# Side-chain substitutions in a minibinder against a Caenorhabditis nuclear receptor domain

## The starting design and its placement

The target was a nuclear receptor domain-containing protein from Caenorhabditis, and the binder was a 92-residue helical minibinder. Nothing was measured experimentally: all structures and binding effects were computational predictions.

Target sequence: MMMLCNVEPPICRVCGDRASGRHYGVLSCDGCRGFFKRSIRRNLRYTCKEAKRCVIDVVRRNQCQSCRFQKCLAVSMNRHAVQHERLETPPRPTAPAIRTKKVKKIKLPETIDQSLLDPVTCLSTVIQWWSSLPPANTFPASDRRIIFSNCWHSLFLFHIICQSGSSLINDCTNEKLRSIHKSIKALNLNVVEQWAITVILIYRSEDGRLESKPEILATQIGAMQLLAENHAARIFQSGSNRSAQLLLVPLSIIQIPESEIRETFFKDQQDLDVICRMAVH

Starting binder sequence: MSRKEIARELIDEAADLYERKKEEFAKKSEKSGGPALPVLGHQAIMFYPAYIGDKEEQKEYMKKYARQVREDFKDDPELVEFADKLLELLDR

Predicted starting complex, target first:
Amino acid sequence: MMMLCNVEPPICRVCGDRASGRHYGVLSCDGCRGFFKRSIRRNLRYTCKEAKRCVIDVVRRNQCQSCRFQKCLAVSMNRHAVQHERLETPPRPTAPAIRTKKVKKIKLPETIDQSLLDPVTCLSTVIQWWSSLPPANTFPASDRRIIFSNCWHSLFLFHIICQSGSSLINDCTNEKLRSIHKSIKALNLNVVEQWAITVILIYRSEDGRLESKPEILATQIGAMQLLAENHAARIFQSGSNRSAQLLLVPLSIIQIPESEIRETFFKDQQDLDVICRMAVH
Amino acid sequence: MSRKEIARELIDEAADLYERKKEEFAKKSEKSGGPALPVLGHQAIMFYPAYIGDKEEQKEYMKKYARQVREDFKDDPELVEFADKLLELLDR
Repeated sequence: MMMLCNVEPPICRVCGDRASGRHYGVLSCDGCRGFFKRSIRRNLRYTCKEAKRCVIDVVRRNQCQSCRFQKCLAVSMNRHAVQHERLETPPRPTAPAIRTKKVKKIKLPETIDQSLLDPVTCLSTVIQWWSSLPPANTFPASDRRIIFSNCWHSLFLFHIICQSGSSLINDCTNEKLRSIHKSIKALNLNVVEQWAITVILIYRSEDGRLESKPEILATQIGAMQLLAENHAARIFQSGSNRSAQLLLVPLSIIQIPESEIRETFFKDQQDLDVICRMAVH
Repeated sequence: MSRKEIARELIDEAADLYERKKEEFAKKSEKSGGPALPVLGHQAIMFYPAYIGDKEEQKEYMKKYARQVREDFKDDPELVEFADKLLELLDR
């Protein structure tokens, strides 16, 4: 437990320096914030004088601007957010208190985003995301509980695969998960592809307890069709098989059973079922 | 432009909105306890079946959801405009 959850200062996901906060969607230091801001606003282009694999850490981050910028993009710093940063958030004019919510979210400390080596923190992020979905009446609460119980381990795995700089899988002894991680990283999934795969992982219709099976299946099929169609225009760049590779991603993740995720990442976590039950709200 | 082509453009717009607004909505979510932009991509993908099929029940559900998104984010003109585009597409 102690090694998985600590109250350490936030770490810049680009260089490992002390982060000053979340900038352009990513925990980053003021140096990497300023570097990314300048690079986008001035449309700067950099050339790597080495092999495009330069180490970006506190000591060496200034040695290769090309690799530093690529690292900023790889950790998902949002270039579009740079164009809106100059707007200051005005004070609330006269808004009443809006903190009275029927269901409260789990508030995660800012340092939790830096603790990519902590499986419980990563799972809490997934649960917070699931719990933040608006109370839509697409599916009954009973179906939503069944859906999450069947998919949470797949969502957790996909979440940690898609995080930049994640070392949970890099350092784990499970060779199958390391292989899947490498294959998916090689695809360099964009945001729409990540969303569509997430929908496919969630909306599985085979559980006999589900009341809304046709609607759940239609949702999943729609996401599959979007993936199949999304890359017709990219045939000349990646060959003709990207759509097939994308559709195999959810299959490779779903085949990993919950027990394997528990053994690999949650071996000593006895209250895991309690933590997952918090998402049912 | 076909319904499918418009839907794909709305999904791309949702991706742009997500990338530009995710830091702002993370801060808002912490203070208000309400969901913000984390659900936008999930919802944009979920409505895609309404345009590849002729299922009126699915369209009506997605209209109700789009109206709720419009109300929940009524102070953000870009999200209101996105919700209105989604409602207009579902009415075609």

Binder helix 1 laid Ile11, Ala14, Ala15, Tyr18 and Glu19 along a hydrophobic target surface formed by Val191, Val192, Trp195 and Leu226, while Lys4 and Arg8 made salt bridges with target Glu229. On helix 2, His42, Ile45 and Met46 covered the surface running from target Trp129 through Tyr203 to Leu226, and Tyr48 hydrogen-bonded to Glu229. On helix 3, Tyr61 rested against a target loop at Ala136, Asn137 and Thr138.

Each variant was built on, and compared with, the best design so far, called the parent. All substitutions were in the binder, and residues numbered above 92 belong to the target.

## Helix 1 and the start of helix 2

The first variant combined Ala15→Ile, Asp16→Asn and Gly34→Gln. Ala15 had rested on Trp195, while the other two had no stable target contact. The likely effect, as modelled, was weaker binding. Ile15 reached Val191 and Val192 as well as Trp195, but the binder shifted, and its Ile11 and Glu19 lost their contacts with Val192 and Val191, respectively. A branched side chain may have been too bulky here, although its effect was not isolated.

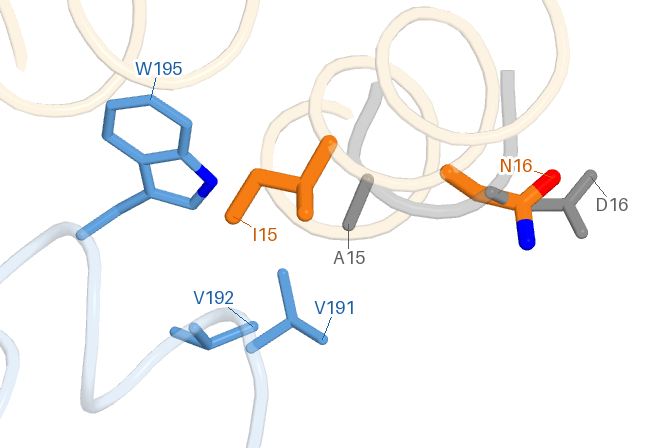
Ala15→Ile and Asp16→Asn near target Val191, Val192 and Trp195, with the old binder overlaid on the new pose (old side chains gray, new ones orange, target residues blue). These views use one predicted model apiece and draw its polar contacts as dashes; the discussion ignores those that don't recur across predictions.

The next variant carried Ala15→Val, Glu23→Tyr and Pro38→Glu. Ala15 had lain against Trp195, Pro38 had grazed Trp129, and Glu23 had no lasting contact. Following these substitutions, the binder was predicted to bind more weakly. Val15 touched Val192 and Trp195, and Glu38 met target Met2, but binder His42 and Tyr48 no longer packed against Tyr203 and Leu226, respectively. Both larger residues at position 15 thus accompanied losses elsewhere, suggesting limited room.

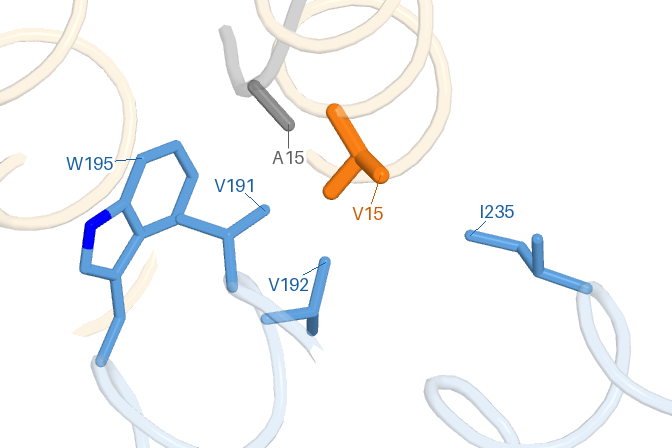
Ala15→Val with target Val191, Val192, Trp195 and Ile235.

Pro38→Ala was then paired with Val69→Ile, replacing the proline at the edge of Trp129 and a helix 3 valine with no stable target contact. In the computational screen, the pair was predicted to strengthen binding, and this variant became the parent. The backbone of Ala38 hydrogen-bonded to Trp129, and binder Val39 gained contact with Ser132. Removing the proline ring plausibly let the backbone settle closer to the target, though Ile69 may have contributed from within the binder.

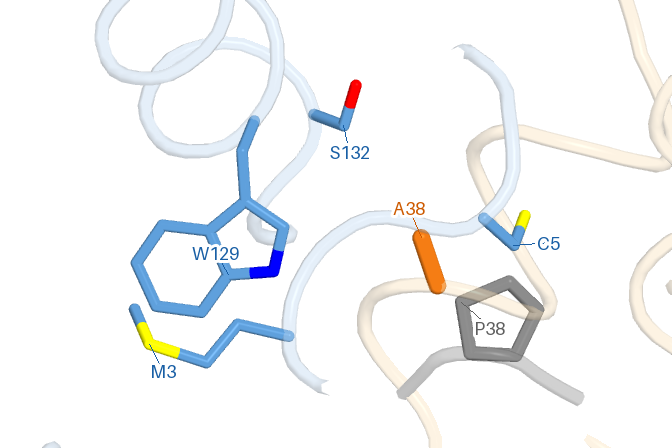
Pro38→Ala with target Met3, Cys5, Trp129 and Ser132.

## The rim near Val191 and peripheral positions

Glu19→Val and Glu23→Phe replaced two acidic helix 1 residues with hydrophobic ones. Only Glu19 had touched the target, at Val191. The expected effect was much weaker binding. The complex could not be modelled with confidence, so no new contacts could be assigned and the cause remained uncertain.

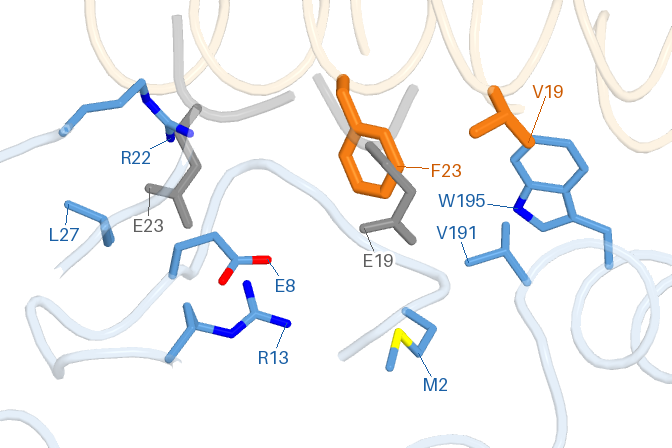
Glu19→Val and Glu23→Phe overlaid on the earlier design's pose, with target residues including Met2, Arg22, Val191 and Trp195.

Another variant combined Glu19→Tyr, again at the Val191 contact, with Glu24→Gln and Gln68→His, neither position having held a contact. After these substitutions, predicted binding was much weaker. Tyr19 packed against Val191 and hydrogen-bonded to its backbone, while binder Val39 lost Ser132. These modest changes did not explain the size of the decline.

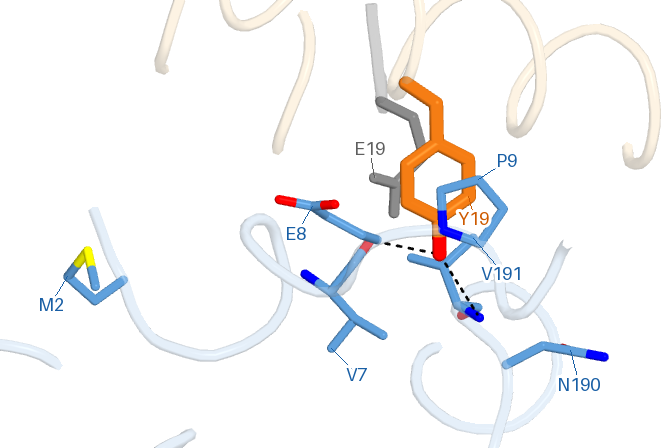
Glu19→Tyr with target residues including Met2, Glu8, Asn190 and Val191.

Lys22→Gly and Gln68→Leu altered two residues that had no persistent target contact. The screen predicted that they would weaken binding. Neither new residue engaged the target, and binder Tyr61 lost Asn137 as the pose moved. Glycine may have destabilized helix 1, but the contacts offered little explanation.

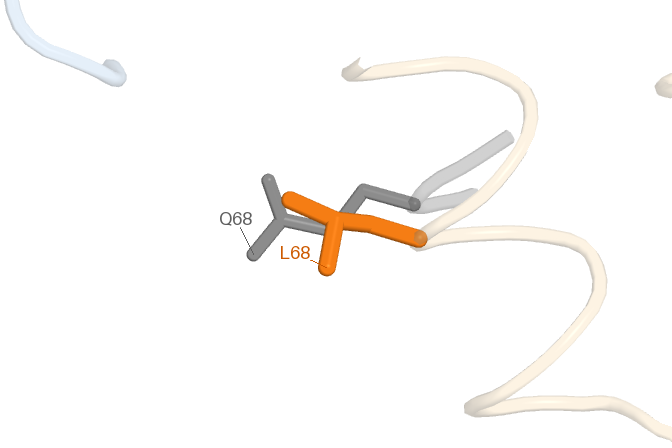
Gln68→Leu, with the old binder overlaid on the new pose and no target residue close enough to be drawn.

## Helix 2 and the central hydrophobic surface

Ala38→Trp was tested alone, at the residue whose backbone bonded to Trp129. Its likely effect in the model was to weaken binding. Trp38 held no stable contact, the hydrogen bond disappeared, and binder Tyr48 lost Leu226. The large ring probably prevented the close approach that alanine allowed.

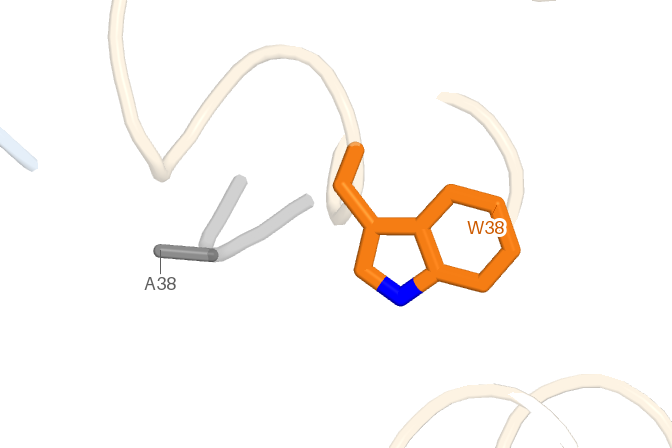
Ala38→Trp, with the old binder overlaid on the new pose and no target residue within drawing range.

Pro49→Gly, also tested alone, removed a ring that had rested on Gly222. Following this substitution, the binder was computed to bind more strongly, and Gly49 was carried forward. Gly49 itself made no lasting contact. In the shifted pose, binder Tyr18 packed against target Met3 and hydrogen-bonded to its backbone, while the contacts of Glu19 with Val191, Met46 with Phe139 and Tyr61 with Asn137 faded. Proline constrains a helix, so its removal may have let helix 2 seat more comfortably.

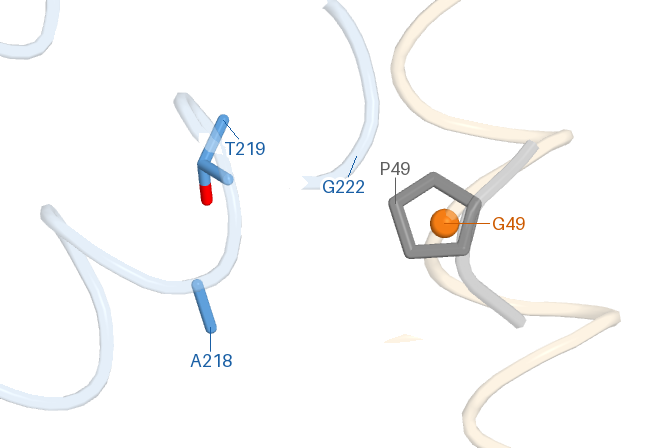
Pro49→Gly with target Ala218, Thr219 and Gly222.

Arg8→Lys and His42→Phe came next. In the parent, Arg8 lay against Leu226, while His42 touched Trp129, Leu133 and Tyr203 and hydrogen-bonded to the last. The calculations predicted that the pair would greatly weaken binding. Lys8 only brushed Asn230. Phe42 kept Trp129 and Leu133 and reached Val199 and Ile202, but lost Tyr203. A phenyl ring cannot replace histidine's hydrogen bond, a plausible cause of the decline, although Lys8 may have shared responsibility.

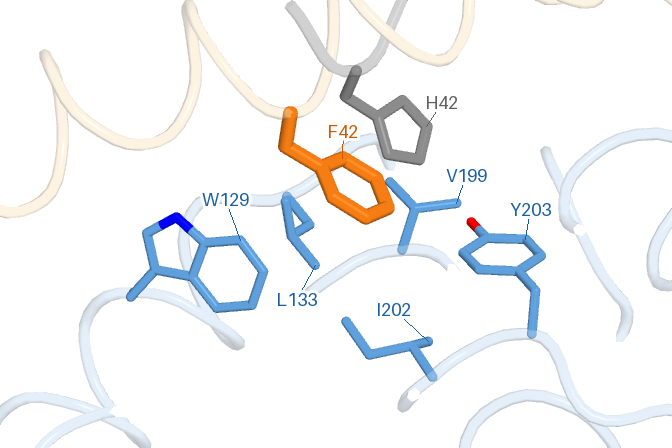
His42→Phe with target Trp129, Leu133, Val199, Ile202 and Tyr203.

Glu30→Val changed a loop residue with no stable contact, and the accompanying Gly41→Leu changed one that had just grazed Trp195. The modelled effect was a large loss of binding strength. Val30 brushed Gln128, and Leu41 packed against Val191 and Trp195, but binder Ala14 and Ala15 both lost Trp195. Leucine seemed to have displaced helix 1 from the tryptophan, which a new salt bridge from binder Asp12 to Arg234 apparently could not offset.

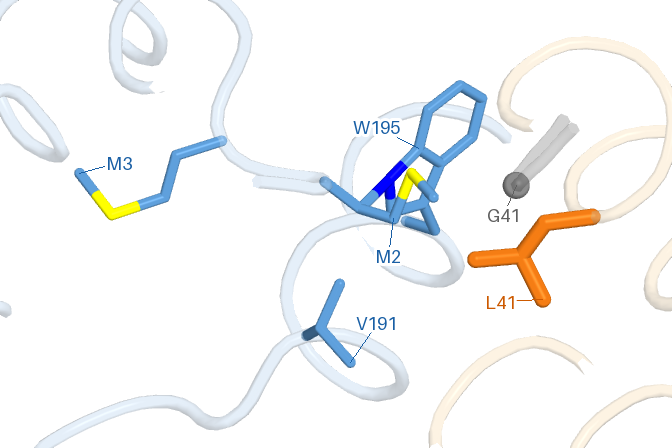
Gly41→Leu with target Met2, Met3, Val191 and Trp195.

## Helix 3, the Pro134 loop and the adjoining core

Gln43→Phe, Tyr61→Arg and Phe73→Leu were introduced together. Gln43 had touched Pro134, Tyr61 had lain along Pro134 to Ala136 and bonded to the Pro134 backbone, and Phe73 had no steady contact. With these substitutions, the binder was expected to bind more strongly, and all three entered the parent. Arg61 packed against Thr138 and formed a salt bridge with Glu215, and binder Gln68 now met Pro134. Phe43 and Leu73 held no target contacts. The charge pair was a plausible, though not isolated, source of the gain, which came despite binder Glu57 approaching the like-charged Glu215.

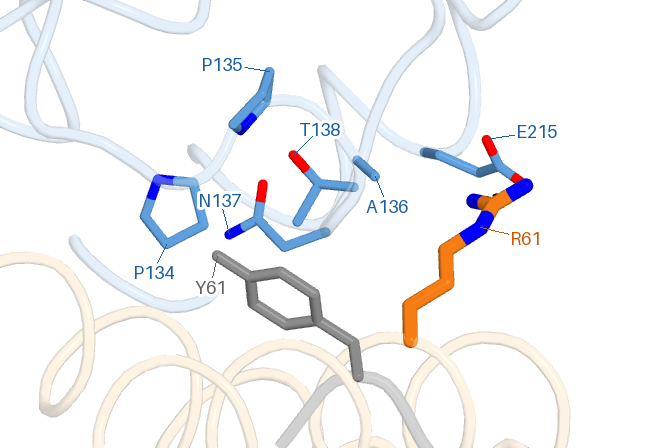
Tyr61→Arg with target Pro134 through Thr138 and Glu215.

Glu19→Asp and Gln68→Asn each shortened a side chain by one carbon. Glu19 had been marginally in contact with Val191, and Gln68 had rested on Pro134. In the screen, the pair was predicted to weaken binding. Neither replacement kept its contact, suggesting insufficient reach; both are also poorer helix formers.

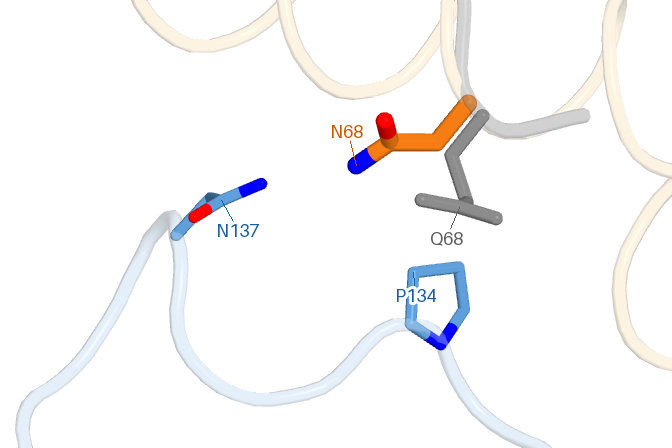
Gln68→Asn with target Pro134 and Asn137.

His42→Trp and Met46→Trp enlarged two central residues. His42 had bonded to Tyr203 beside Trp129 and Leu133, and Met46 had covered Tyr203 and Thr219. The likely result, by computation, was much weaker binding. Trp42 touched a broader surface but made no hydrogen bond to Tyr203, and Trp46 moved to Pro134 and Thr138. Binder Ala38, Val39 and Ile45 lost contacts with Trp129, Leu133 and Ala223, respectively. The two rings probably pushed helix 2 out of place, and as with Phe42, added hydrophobic contact did not appear to replace histidine's bond.

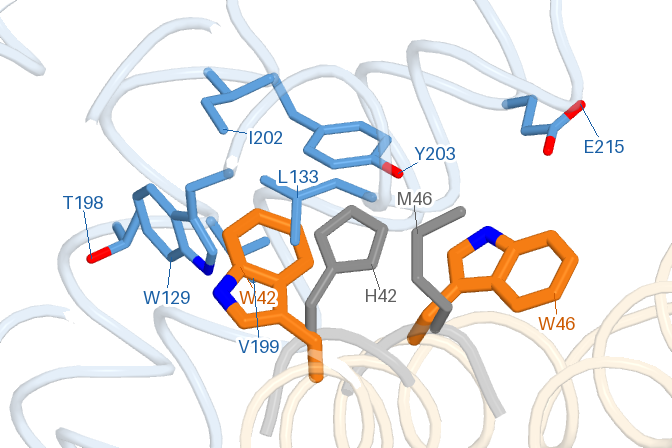
His42→Trp and Met46→Trp, with the old binder overlaid on the new pose, near target residues including Trp129, Leu133, Val199 and Tyr203.

Tyr18→Met, Tyr48→Ile and Tyr65→Thr replaced three tyrosines. Tyr18 had covered Val191 and Trp195, Tyr48 had touched Leu226 and bonded to Glu229, and Tyr65 had rested on Pro134. Following these substitutions, the modelled binder bound much more weakly. Met18 kept both partners, Ile48 packed against Gly222, Ala223 and Leu226, and Thr65 bonded to Asn137. Glu229 lost its links to binder positions 48 and 4 but gained one to Arg8, and the bond from Ala38 to Trp129 disappeared. Lost aromatic surface and polar anchoring may both have mattered.

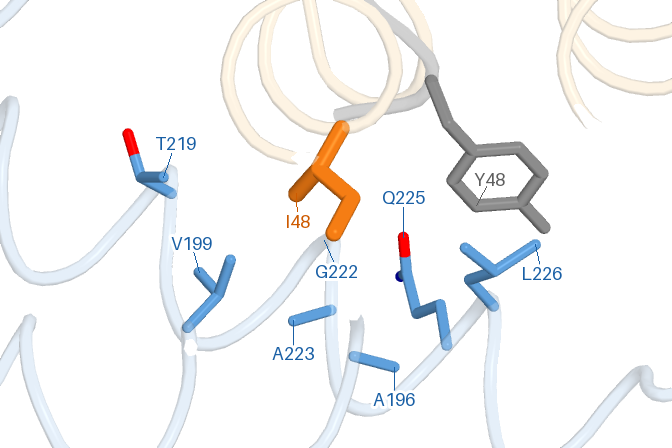
Tyr48→Ile with target residues including Gly222, Ala223, Gln225 and Leu226.

## What the target wants from a binder

The best design carried Pro38→Ala, Gln43→Phe, Pro49→Gly, Tyr61→Arg, Val69→Ile and Phe73→Leu. It had a confidently modelled interface and was predicted to bind much more strongly than the starting design.

Final binder sequence: MSRKEIARELIDEAADLYERKKEEFAKKSEKSGGPALAVLGHFAIMFYGAYIGDKEEQKERMKKYARQIREDLKDDPELVEFADKLLELLDR

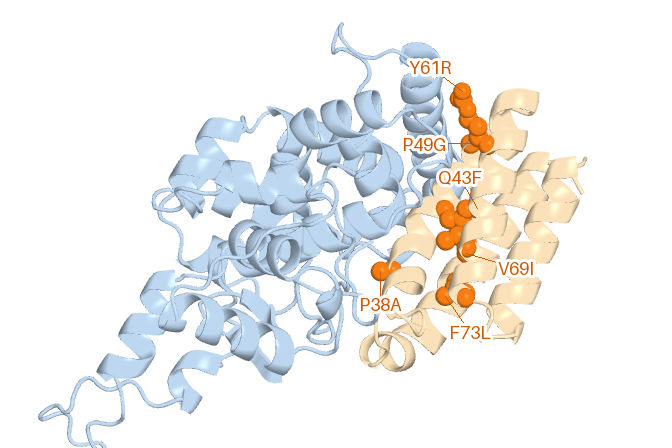
The final complex, with the target pale blue, the binder pale orange and side chains that differ from the start shown as orange spheres.

The predictions favored a close-fitting hydrophobic centre, with binder Ile11, Ala14, Ala15 and Tyr18 over target Val191, Val192 and Trp195, and Val39, Ile45 and Met46 along helix 2. The preferred designs paired this with polar anchors: histidine at 42 for Tyr203, tyrosine at 48 and lysine at 4 for Glu229, and arginine at 61 for Glu215. Tyr65 and Gln68 covered Pro134. Only positions 38 and 49 were varied alone, so the other preferences were less certain.

The models favored small residues at 15, 38, 41 and 49, and alanine and glycine over the prolines at 38 and 49. They disfavored variants that put larger aromatic rings at 42 and 46, removed the interface tyrosines or replaced Glu19. Added bulk often won local contacts at the expense of others, so the predictions favored side chains that left both main helices seated.